Researcher: A phenylalanine on a strand of the target, a carboxypeptidase regulatory-like domain-containing protein, stands out at this site, with an 84-residue minibinder modelled against it.

The target sequence is: MRRLFLLSGALALASCDAAADPFVCTEEFVMITVEVVDSAGRPVEGLSTQSVNERTGQPLAVAMGATDAPEAGVQGRYTVATDADARRLRVDGDPVAFTASGEGVRASARFVLADDGCHVVKEEGPDRVTATRG

The starting binder is: VKGFTIRYDEEKGDYTFRPGDDTEPLEAVFDTGGRRYSVRMDEEELTVYFNINGKDYVIPAEDDEELLAAFYAVLFLIYQLIKQ

Folding the sequences together gives this model.
Amino acid sequence: MRRLFLLSGALALASCDAAADPFVCTEEFVMITVEVVDSAGRPVEGLSTQSVNERTGQPLAVAMGATDAPEAGVQGRYTVATDADARRLRVDGDPVAFTASGEGVRASARFVLADDGCHVVKEEGPDRVTATRG
Amino acid sequence: VKGFTIRYDEEKGDYTFRPGDDTEPLEAVFDTGGRRYSVRMDEEELTVYFNINGKDYVIPAEDDEELLAAFYAVLFLIYQLIKQ
């Protein structure tokens, strides 16, 4: 009787099972945000925003601005992307262009966003963007 | 907030929303200090309905992913209005 062959078979099967469960972690909903400030560091509210995947040319999830609803940006914080976008992002990351605009005010930033198998992840990109007049 | 936990991760700069163990993310109602907010989603109509202090709003969506994004966008808006 060889102790080696029975234990080796069991260990190999157990190792294969550990990698196969990304959809179990979808109970949480992740939202990537950014703060937009003016040159004095004060939050800028009321901007219209868009995030575009530069690899595909497709906009990320629809913002609330398609109705009479107020556009958010309370305390200058805006949504860049959410878990609704994750399945259209590569594991290695996609370049995403964020823009915000209003009356004579613009802000922009570039992010690298990825799908980690469960959620959207910000791999690169600022926490804060300074708006400019223009 | 009934049925949801909202957490900010300062290191990553993101927000995480978690429904309660027995809560499905179809509706949330908030009533604080005489201010009233509500949001619900209708999966059959692919539409989010929400109310801010008595005024009704509607966000139509093209698919389930857009619907969910719109629902949580409104939930986040309500959270920010309450926290101000």
């Amino acid at each position: 009787m060889r102790r080696l062959f029975l234990l080796s078979g069991a260990l190999a099967l157990a190792s294969c099972d550990a990698a196969a469960d990304p959809f179990v972690c979808t109970e949480e909903f992740v939202m990537i945000t950014v703060e937009v400030v003016d040159s004095a560091g004060r939050p800028v509210e009321g901007l219209s925003t868009q995030s575009v995947n530069e690899r595909t040319g497709q906009p990320l999830a629809v913002a609330m601005g398609a109705t009479d609803a107020p556009e958010a940006g309370v305390q200058g914080r805006y949504t860049v992307a959410t878990d609704a976008d994750a399945r259209r992002l590569r594991v290695d990351g996609d370049p995403v262009a964020f823009t915000a605009s209003g009356e004579g005010v613009r802000a922009s930033a570039r992010f690298v966003l990825a799908d980690d198998g469960c959620h959207v992840v910000k791999e690169e990109g600022p926490d804060r963007v300074t708006a400019t007049r223009g | 907030v009934k049925g949801f936990t909202i957490r900010y991760d300062e290191e990553k700069g993101d927000y995480t929303f978690r429904p309660g163990d027995d809560t499905e993310p179809l509706e949330a109602v908030f009533d604080t200090g005489g201010r009233r907010y509500s949001v619900r989603m209708d999966e059959e109509e692919l539409t989010v309905y929400f109310n801010i202090n008595g005024k009704d709003y509607v966000i139509p969506a093209e698919d389930d992913e857009e619907l969910l994004a719109a629902f949580y966008a409104v939930l986040f808006l309500i959270y920010q209005l309450i926290k101000q």

How do they meet?

Modeller: That phenylalanine is target F29. The binder's second strand pairs with the target strand carrying F29 and M31, and the binder's helix lies alongside. Every structure and outcome here is a computed prediction, with nothing measured in an assay.

Researcher: Call the best design so far the baseline. Is the Y8F/F17A/P19E/V74I variant a poorer binder than the baseline?

Modeller: Yes, far poorer in the prediction, with no reliable pose. Binder F17, on the second strand, hydrogen-bonds backbone to backbone with target F29 and rests against F29 and M31. The other positions only graze the target. Losing the F17 ring is a plausible cause, though the swaps aren't separated.

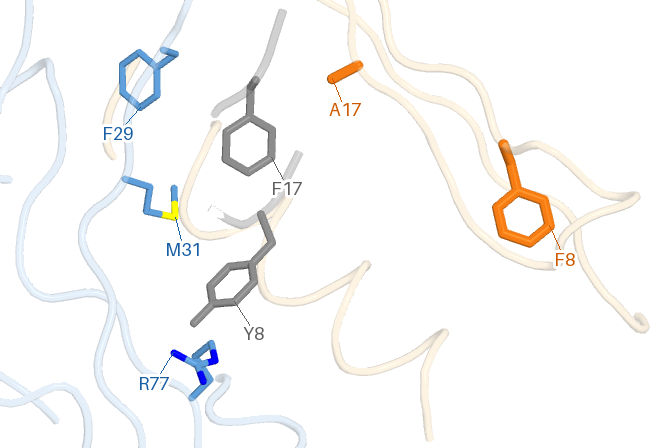
F17A and Y8F overlaid on the baseline pose near target F29, M31 and R77, with old side chains gray, new ones orange and target residues blue. The close-ups each come from a single predicted structure, whose polar contacts are dashed; only those that persist from model to model count as bonds in the text.

Researcher: Would you expect T16V/E66Y/Y72V/Q84F to help the binder engage?

Modeller: No, it should greatly hinder engagement, and its placement becomes uncertain. In the baseline, T16 meets target E28, helical Y72 meets target F29, and terminal Q84 meets target V74, while E66 has no lasting contact. Valine at 72 may leave F29 poorly covered, but any of these swaps could contribute.

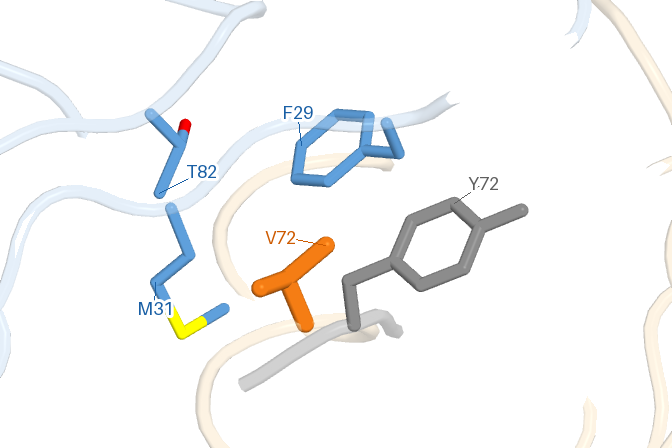
Y72V overlaid on the baseline pose near target F29, M31 and T82.

Researcher: Does the Y15R variant hold on more tightly?

Modeller: Seemingly not; its predicted grip loosens drastically, leaving no trustworthy pose. Binder Y15 pairs its backbone with target M31 and lays its ring against target T33 and R77. Arginine probably gives up that flat packing surface while bringing positive charge next to R77.

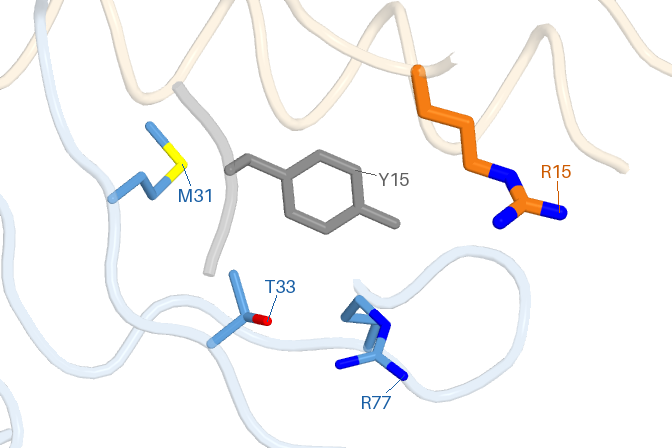
Y15R overlaid on the baseline pose near target M31, T33 and R77.

Researcher: Following F76Y, how does binding compare with the baseline?

Modeller: It is predicted to be far worse, without a settled pose. Binder F76 reaches from the helix to target M31, T33 and R77. Tyrosine adds only a hydroxyl, so I infer that this spot lacks either the room or a hydrogen-bond partner for it.

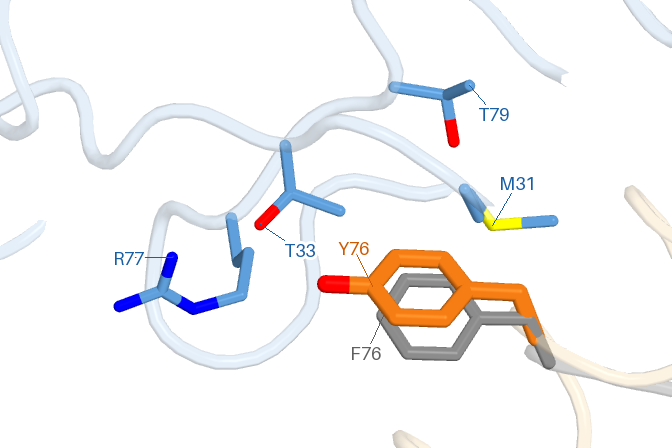
F76Y overlaid on the baseline pose near target M31, T33, R77 and T79.

Researcher: What's the verdict on R18A/E66S/Y72A/F76W?

Modeller: Very unfavourable, with much weaker predicted binding and no dependable pose. The variant trims away the R18 side chain beside target E28 and the Y72 ring on target F29, and enlarges the ring facing target M31. Both gaps and crowding are possible, and I can't apportion the damage.

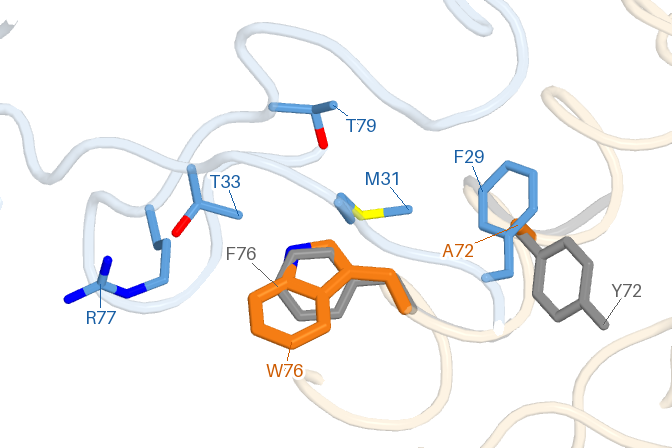
F76W and Y72A overlaid on the baseline pose near target F29, M31, T33 and R77.

Researcher: Is the F50E variant a poorer binder?

Modeller: Yes, a much poorer one computationally, with no clear placement. F50, on the binder's fifth strand, touches target A69. Glutamate puts charge where there was nonpolar contact, which could upset the interface or the binder's own core.

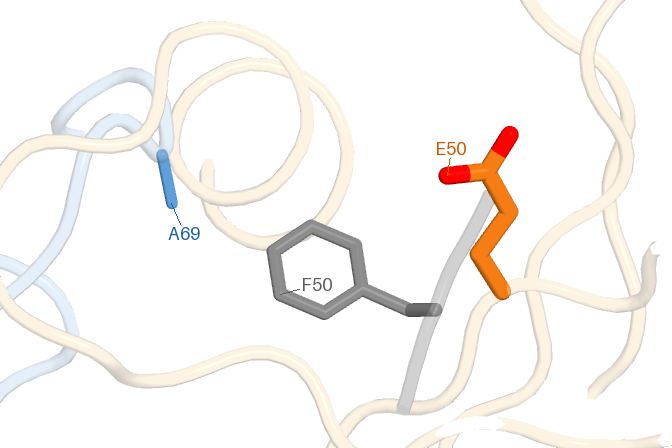
F50E overlaid on the baseline pose near target A69.

Researcher: Would you expect A61F to help?

Modeller: Yes, it should help, and it becomes the baseline. Alanine at this binder loop position makes no lasting contact, whereas phenylalanine brushes target M64. An aromatic ring suits methionine, although so light a touch may not explain the whole gain.

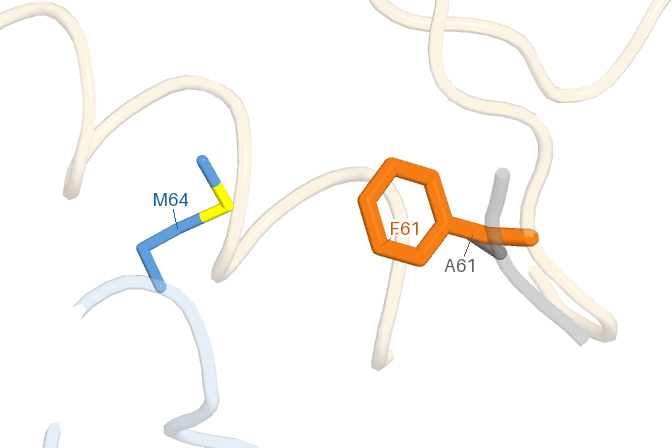
A61F beside target M64.

Researcher: Does the R18Q variant hold on more tightly?

Modeller: Seemingly not; the modelled grip is far looser. Glutamine on the binder's second strand still lies against target E28, as arginine does, but elsewhere binder I52 loses target P70. Removing positive charge beside a glutamate may matter, though the contacts don't fully explain a loss this large.

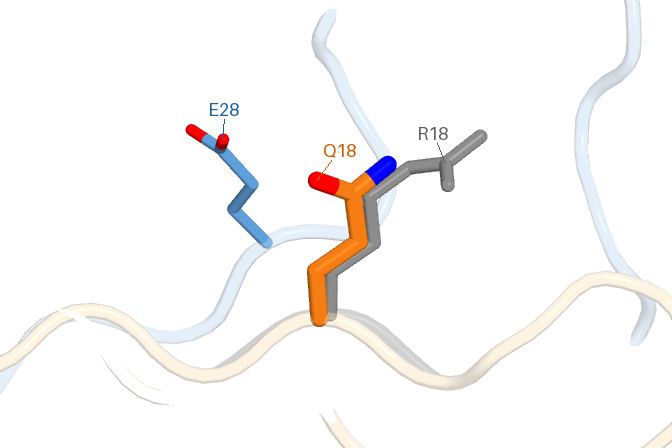
R18Q beside target E28.

Researcher: Following Y72W, how does the binder compare?

Modeller: It is expected to bind far worse, and its pose is unreliable. Binder Y72 sits against target F29. Tryptophan is also aromatic, but its larger double ring presumably fits that space badly.

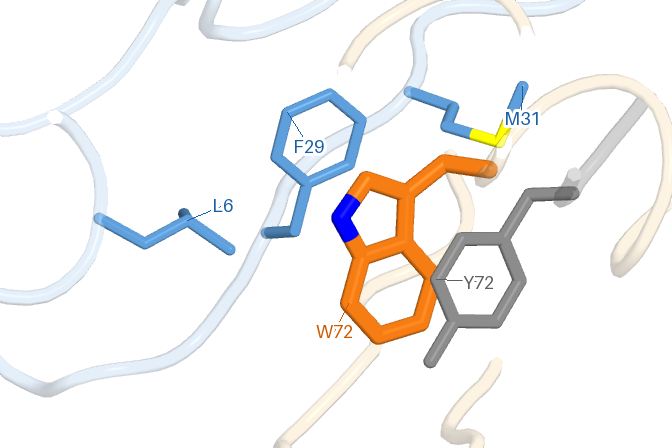
Y72W near target L6, F29 and M31.

Researcher: What's the verdict on D14P/Y15F/F61W/V74I?

Modeller: Strongly unfavourable in the prediction, with no convincing pose. Binder D14 lies on target V30 and I32, and proline there could distort the pairing strand. Neighbouring Y15 loses its hydroxyl, while binder F61 and V74, both by target M64, grow larger. Their separate effects are unknown.

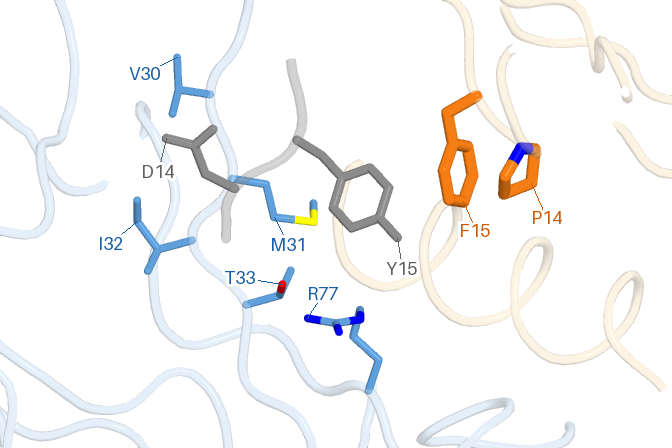
Y15F and D14P overlaid on the baseline pose near target V30, M31, I32, T33 and R77.

Researcher: Is the P25Y variant a poorer binder?

Modeller: No, it is predicted to be about equivalent, so the baseline stays. Neither proline nor tyrosine in this binder loop keeps any contact with the target, which probably explains the indifference.

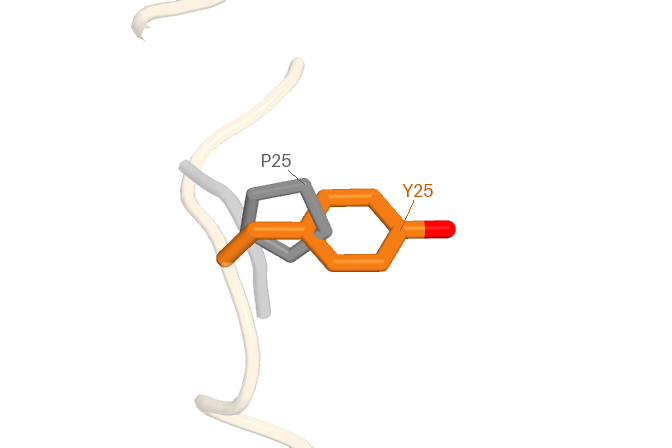
P25Y, with no target residue close enough to be drawn.

Researcher: Would you expect Y8M/I52V/Y57D/E65G to help?

Modeller: No, it should hinder engagement severely. Binder position 8 lets go of target R77, and position 52 of target P70. Y57, on the sixth strand, trades packing on target A69 and P70 for an aspartate near the like-charged target D68. Glycine at 65 loses the helix's salt bridges to target R87 and R88, and binder F17 stops packing against target F29. Several of these losses may add up.

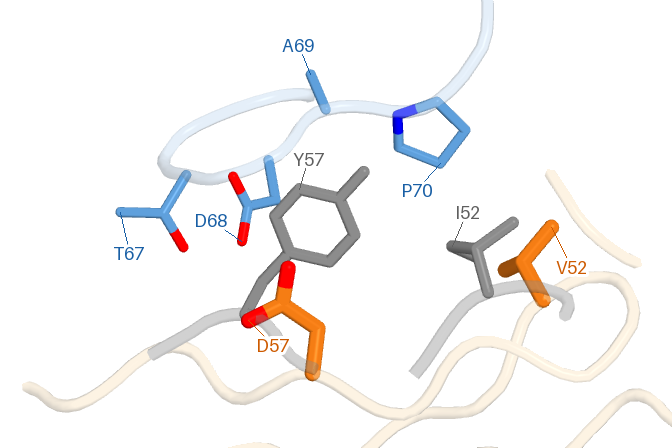
Y57D and I52V near target D68, A69 and P70.

Researcher: Does the I59L/E65D/Y72F/Q80L variant hold on more tightly?

Modeller: Seemingly not; the computed grip is far weaker and the pose uncertain. Binder I59 changes shape beside target M64, and Y72 loses its hydroxyl beside target F29. Aspartate at 65 has less reach toward target R87 and R88, and leucine cannot make Q80's side-chain hydrogen bond to the backbone of target V74. No single swap can be blamed.

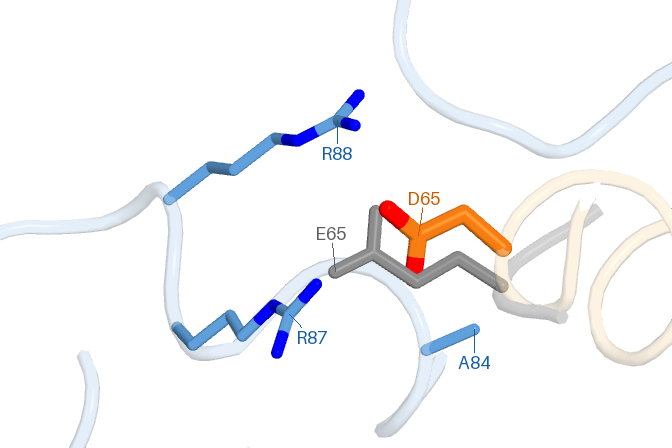
E65D overlaid on the baseline pose near target A84, R87 and R88.

Researcher: Following Q80R, how does the binder compare?

Modeller: It binds worse in the model. Arginine, late in the binder's helix, keeps the packing and hydrogen bond with target V74 and adds a hydrogen bond to target Q75. It also presses against target R77, where repulsion between positive charges may outweigh the new bond.

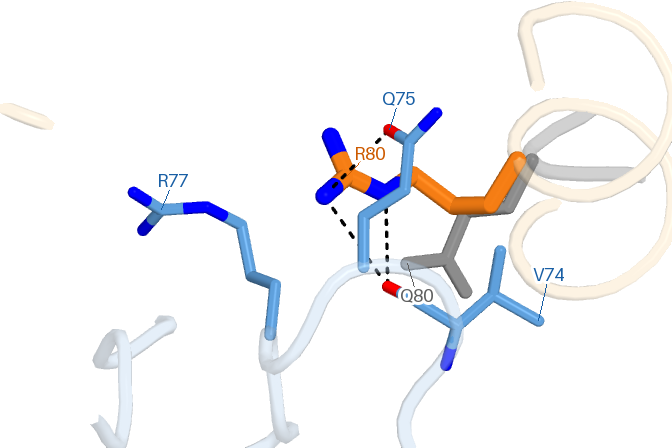
Q80R near target V74, Q75 and R77.

Researcher: What's the verdict on F76N?

Modeller: Very unfavourable, with much weaker predicted binding and no firm placement. Small, polar asparagine probably cannot replace the ring against target M31, T33 and R77. Together with F76Y, this suggests the spot needs both phenylalanine's size and its nonpolar character.

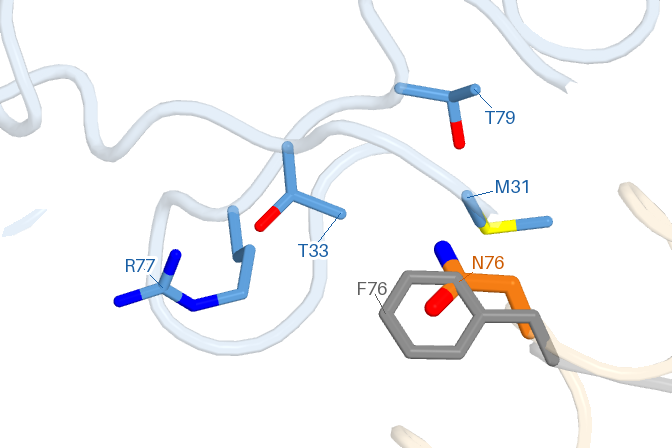
F76N overlaid on the baseline pose near target M31, T33, R77 and T79.

Researcher: Is the Y8E/F50L/D63N/A69S variant a poorer binder?

Modeller: Yes, far poorer by prediction. Binder position 8 loses target R77, position 50 loses target M64, which it meets in this baseline, and binder L68 comes off target F29. Position 63 stays out of contact. Serine at binder position 69 gains a hydrogen bond to the backbone of target A61, apparently too little to offset the lost packing.

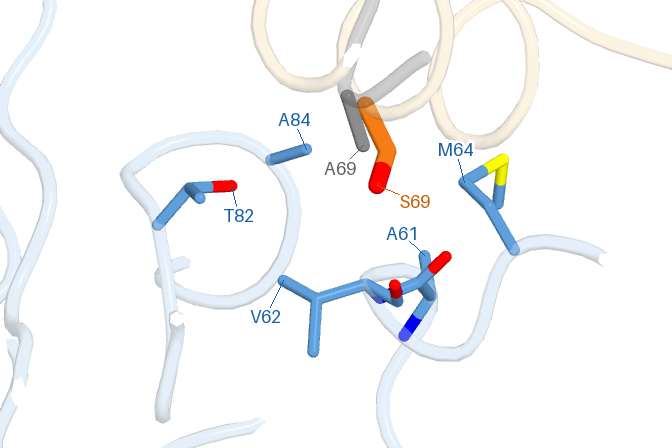
A69S near target A61, V62, M64, T82 and A84.

Researcher: Would you expect F17Q to help?

Modeller: No, it should badly hinder engagement, and no reliable pose emerges. Glutamine could in principle keep the backbone pairing with target F29, so the likelier loss is the ring against target F29 and M31. That also fits the earlier variant containing F17A.

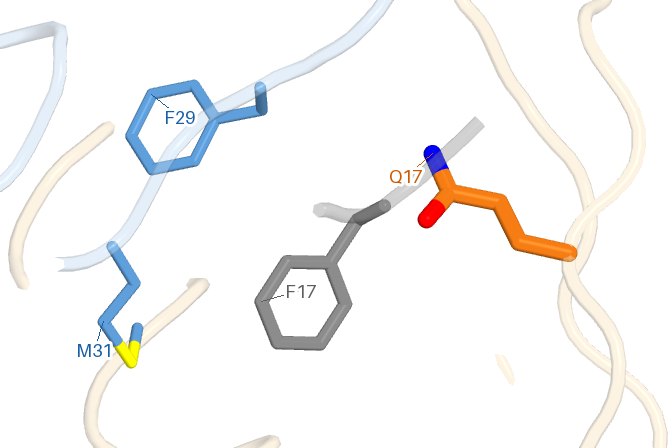
F17Q overlaid on the baseline pose near target F29 and M31.

Researcher: Does the D14I/P25Y/M41L/E66I variant hold on more tightly?

Modeller: Seemingly yes, in the model, and all four swaps enter the baseline. Binder I14 keeps target V30 but not I32, and helical I66 sits against target A61, which glutamate only skims. Positions 25 and 41 remain out of contact. Binder A69 gains target F29 and binder Q84 gains target Q75, while binder E65 loses packing on target R87. Isoleucine suits strands and nonpolar neighbours, but the credit belongs to the set.

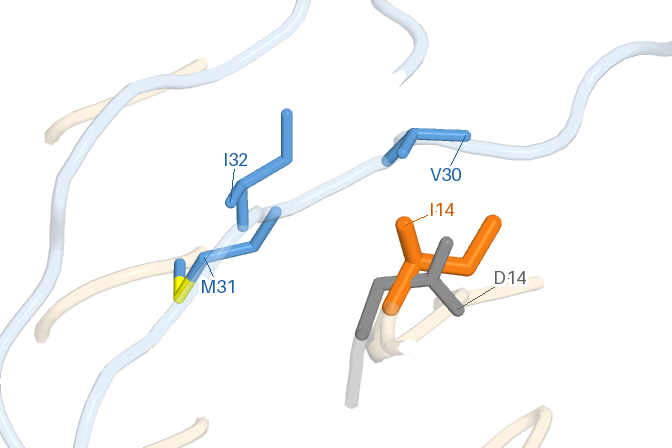
D14I near target V30, M31 and I32.

Researcher: Following A73E, how does the binder compare?

Modeller: It is predicted to bind better and is carried forward. Alanine on the binder's helix reaches only target M64. Glutamate extends along target M31, V62, A63 and M64 and hydrogen-bonds to the backbone of A63 and M64, which probably compensates for placing a charge among nonpolar residues. Binder F61 also gains target A63, and binder Q80 forms a backbone hydrogen bond with target Q75.

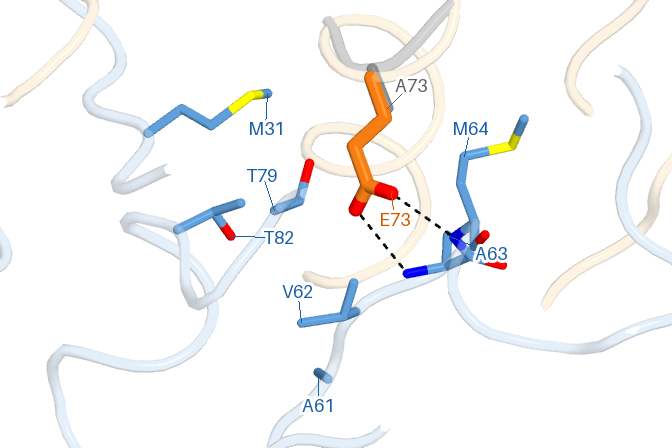
A73E near target M31, V62, A63 and M64.

Researcher: Which design is best overall?

Modeller: The one carrying D14I/P25Y/M41L/A61F/E66I/A73E. It has a confident modelled interface and is predicted to bind far better than the start.

Its sequence is: VKGFTIRYDEEKGIYTFRPGDDTEYLEAVFDTGGRRYSVRLDEEELTVYFNINGKDYVIPFEDDEILLAAFYEVLFLIYQLIKQ

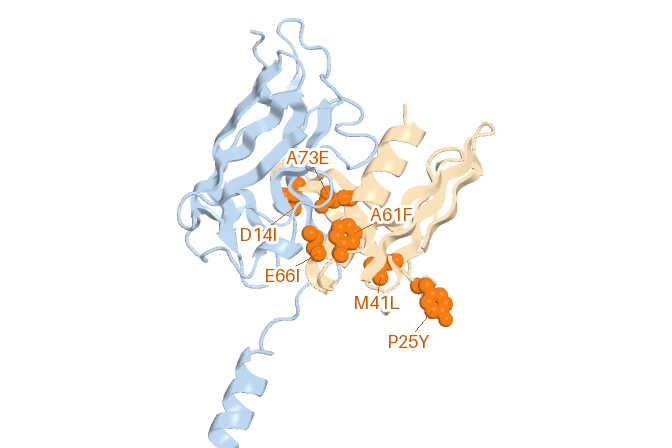
The whole final complex, with the target pale blue, the binder pale orange and side chains that differ from the start as orange spheres.

Researcher: So what does this target want from a binder?

Modeller: The predictions favor a strand paired with target F29 and M31, surrounded by well-fitted aromatics: binder Y15, F17, Y72 and F76. They also favor keeping phenylalanine at binder position 50, arginine at 18 beside target E28, and neutral glutamine at 80.

Along the target loop from A61 to M64, they favor phenylalanine at binder position 61 and glutamate at 73, which can bond to the loop's backbone. Isoleucines at 14 and 66, and binder E65's salt bridge to target R87, have support only from combined swaps.

They disfavor positive charge near target R77, polar replacements for the packed phenylalanines, and enlarging the rings at binder positions 72 and 76, where even an added hydroxyl at 76 is predicted to cost heavily.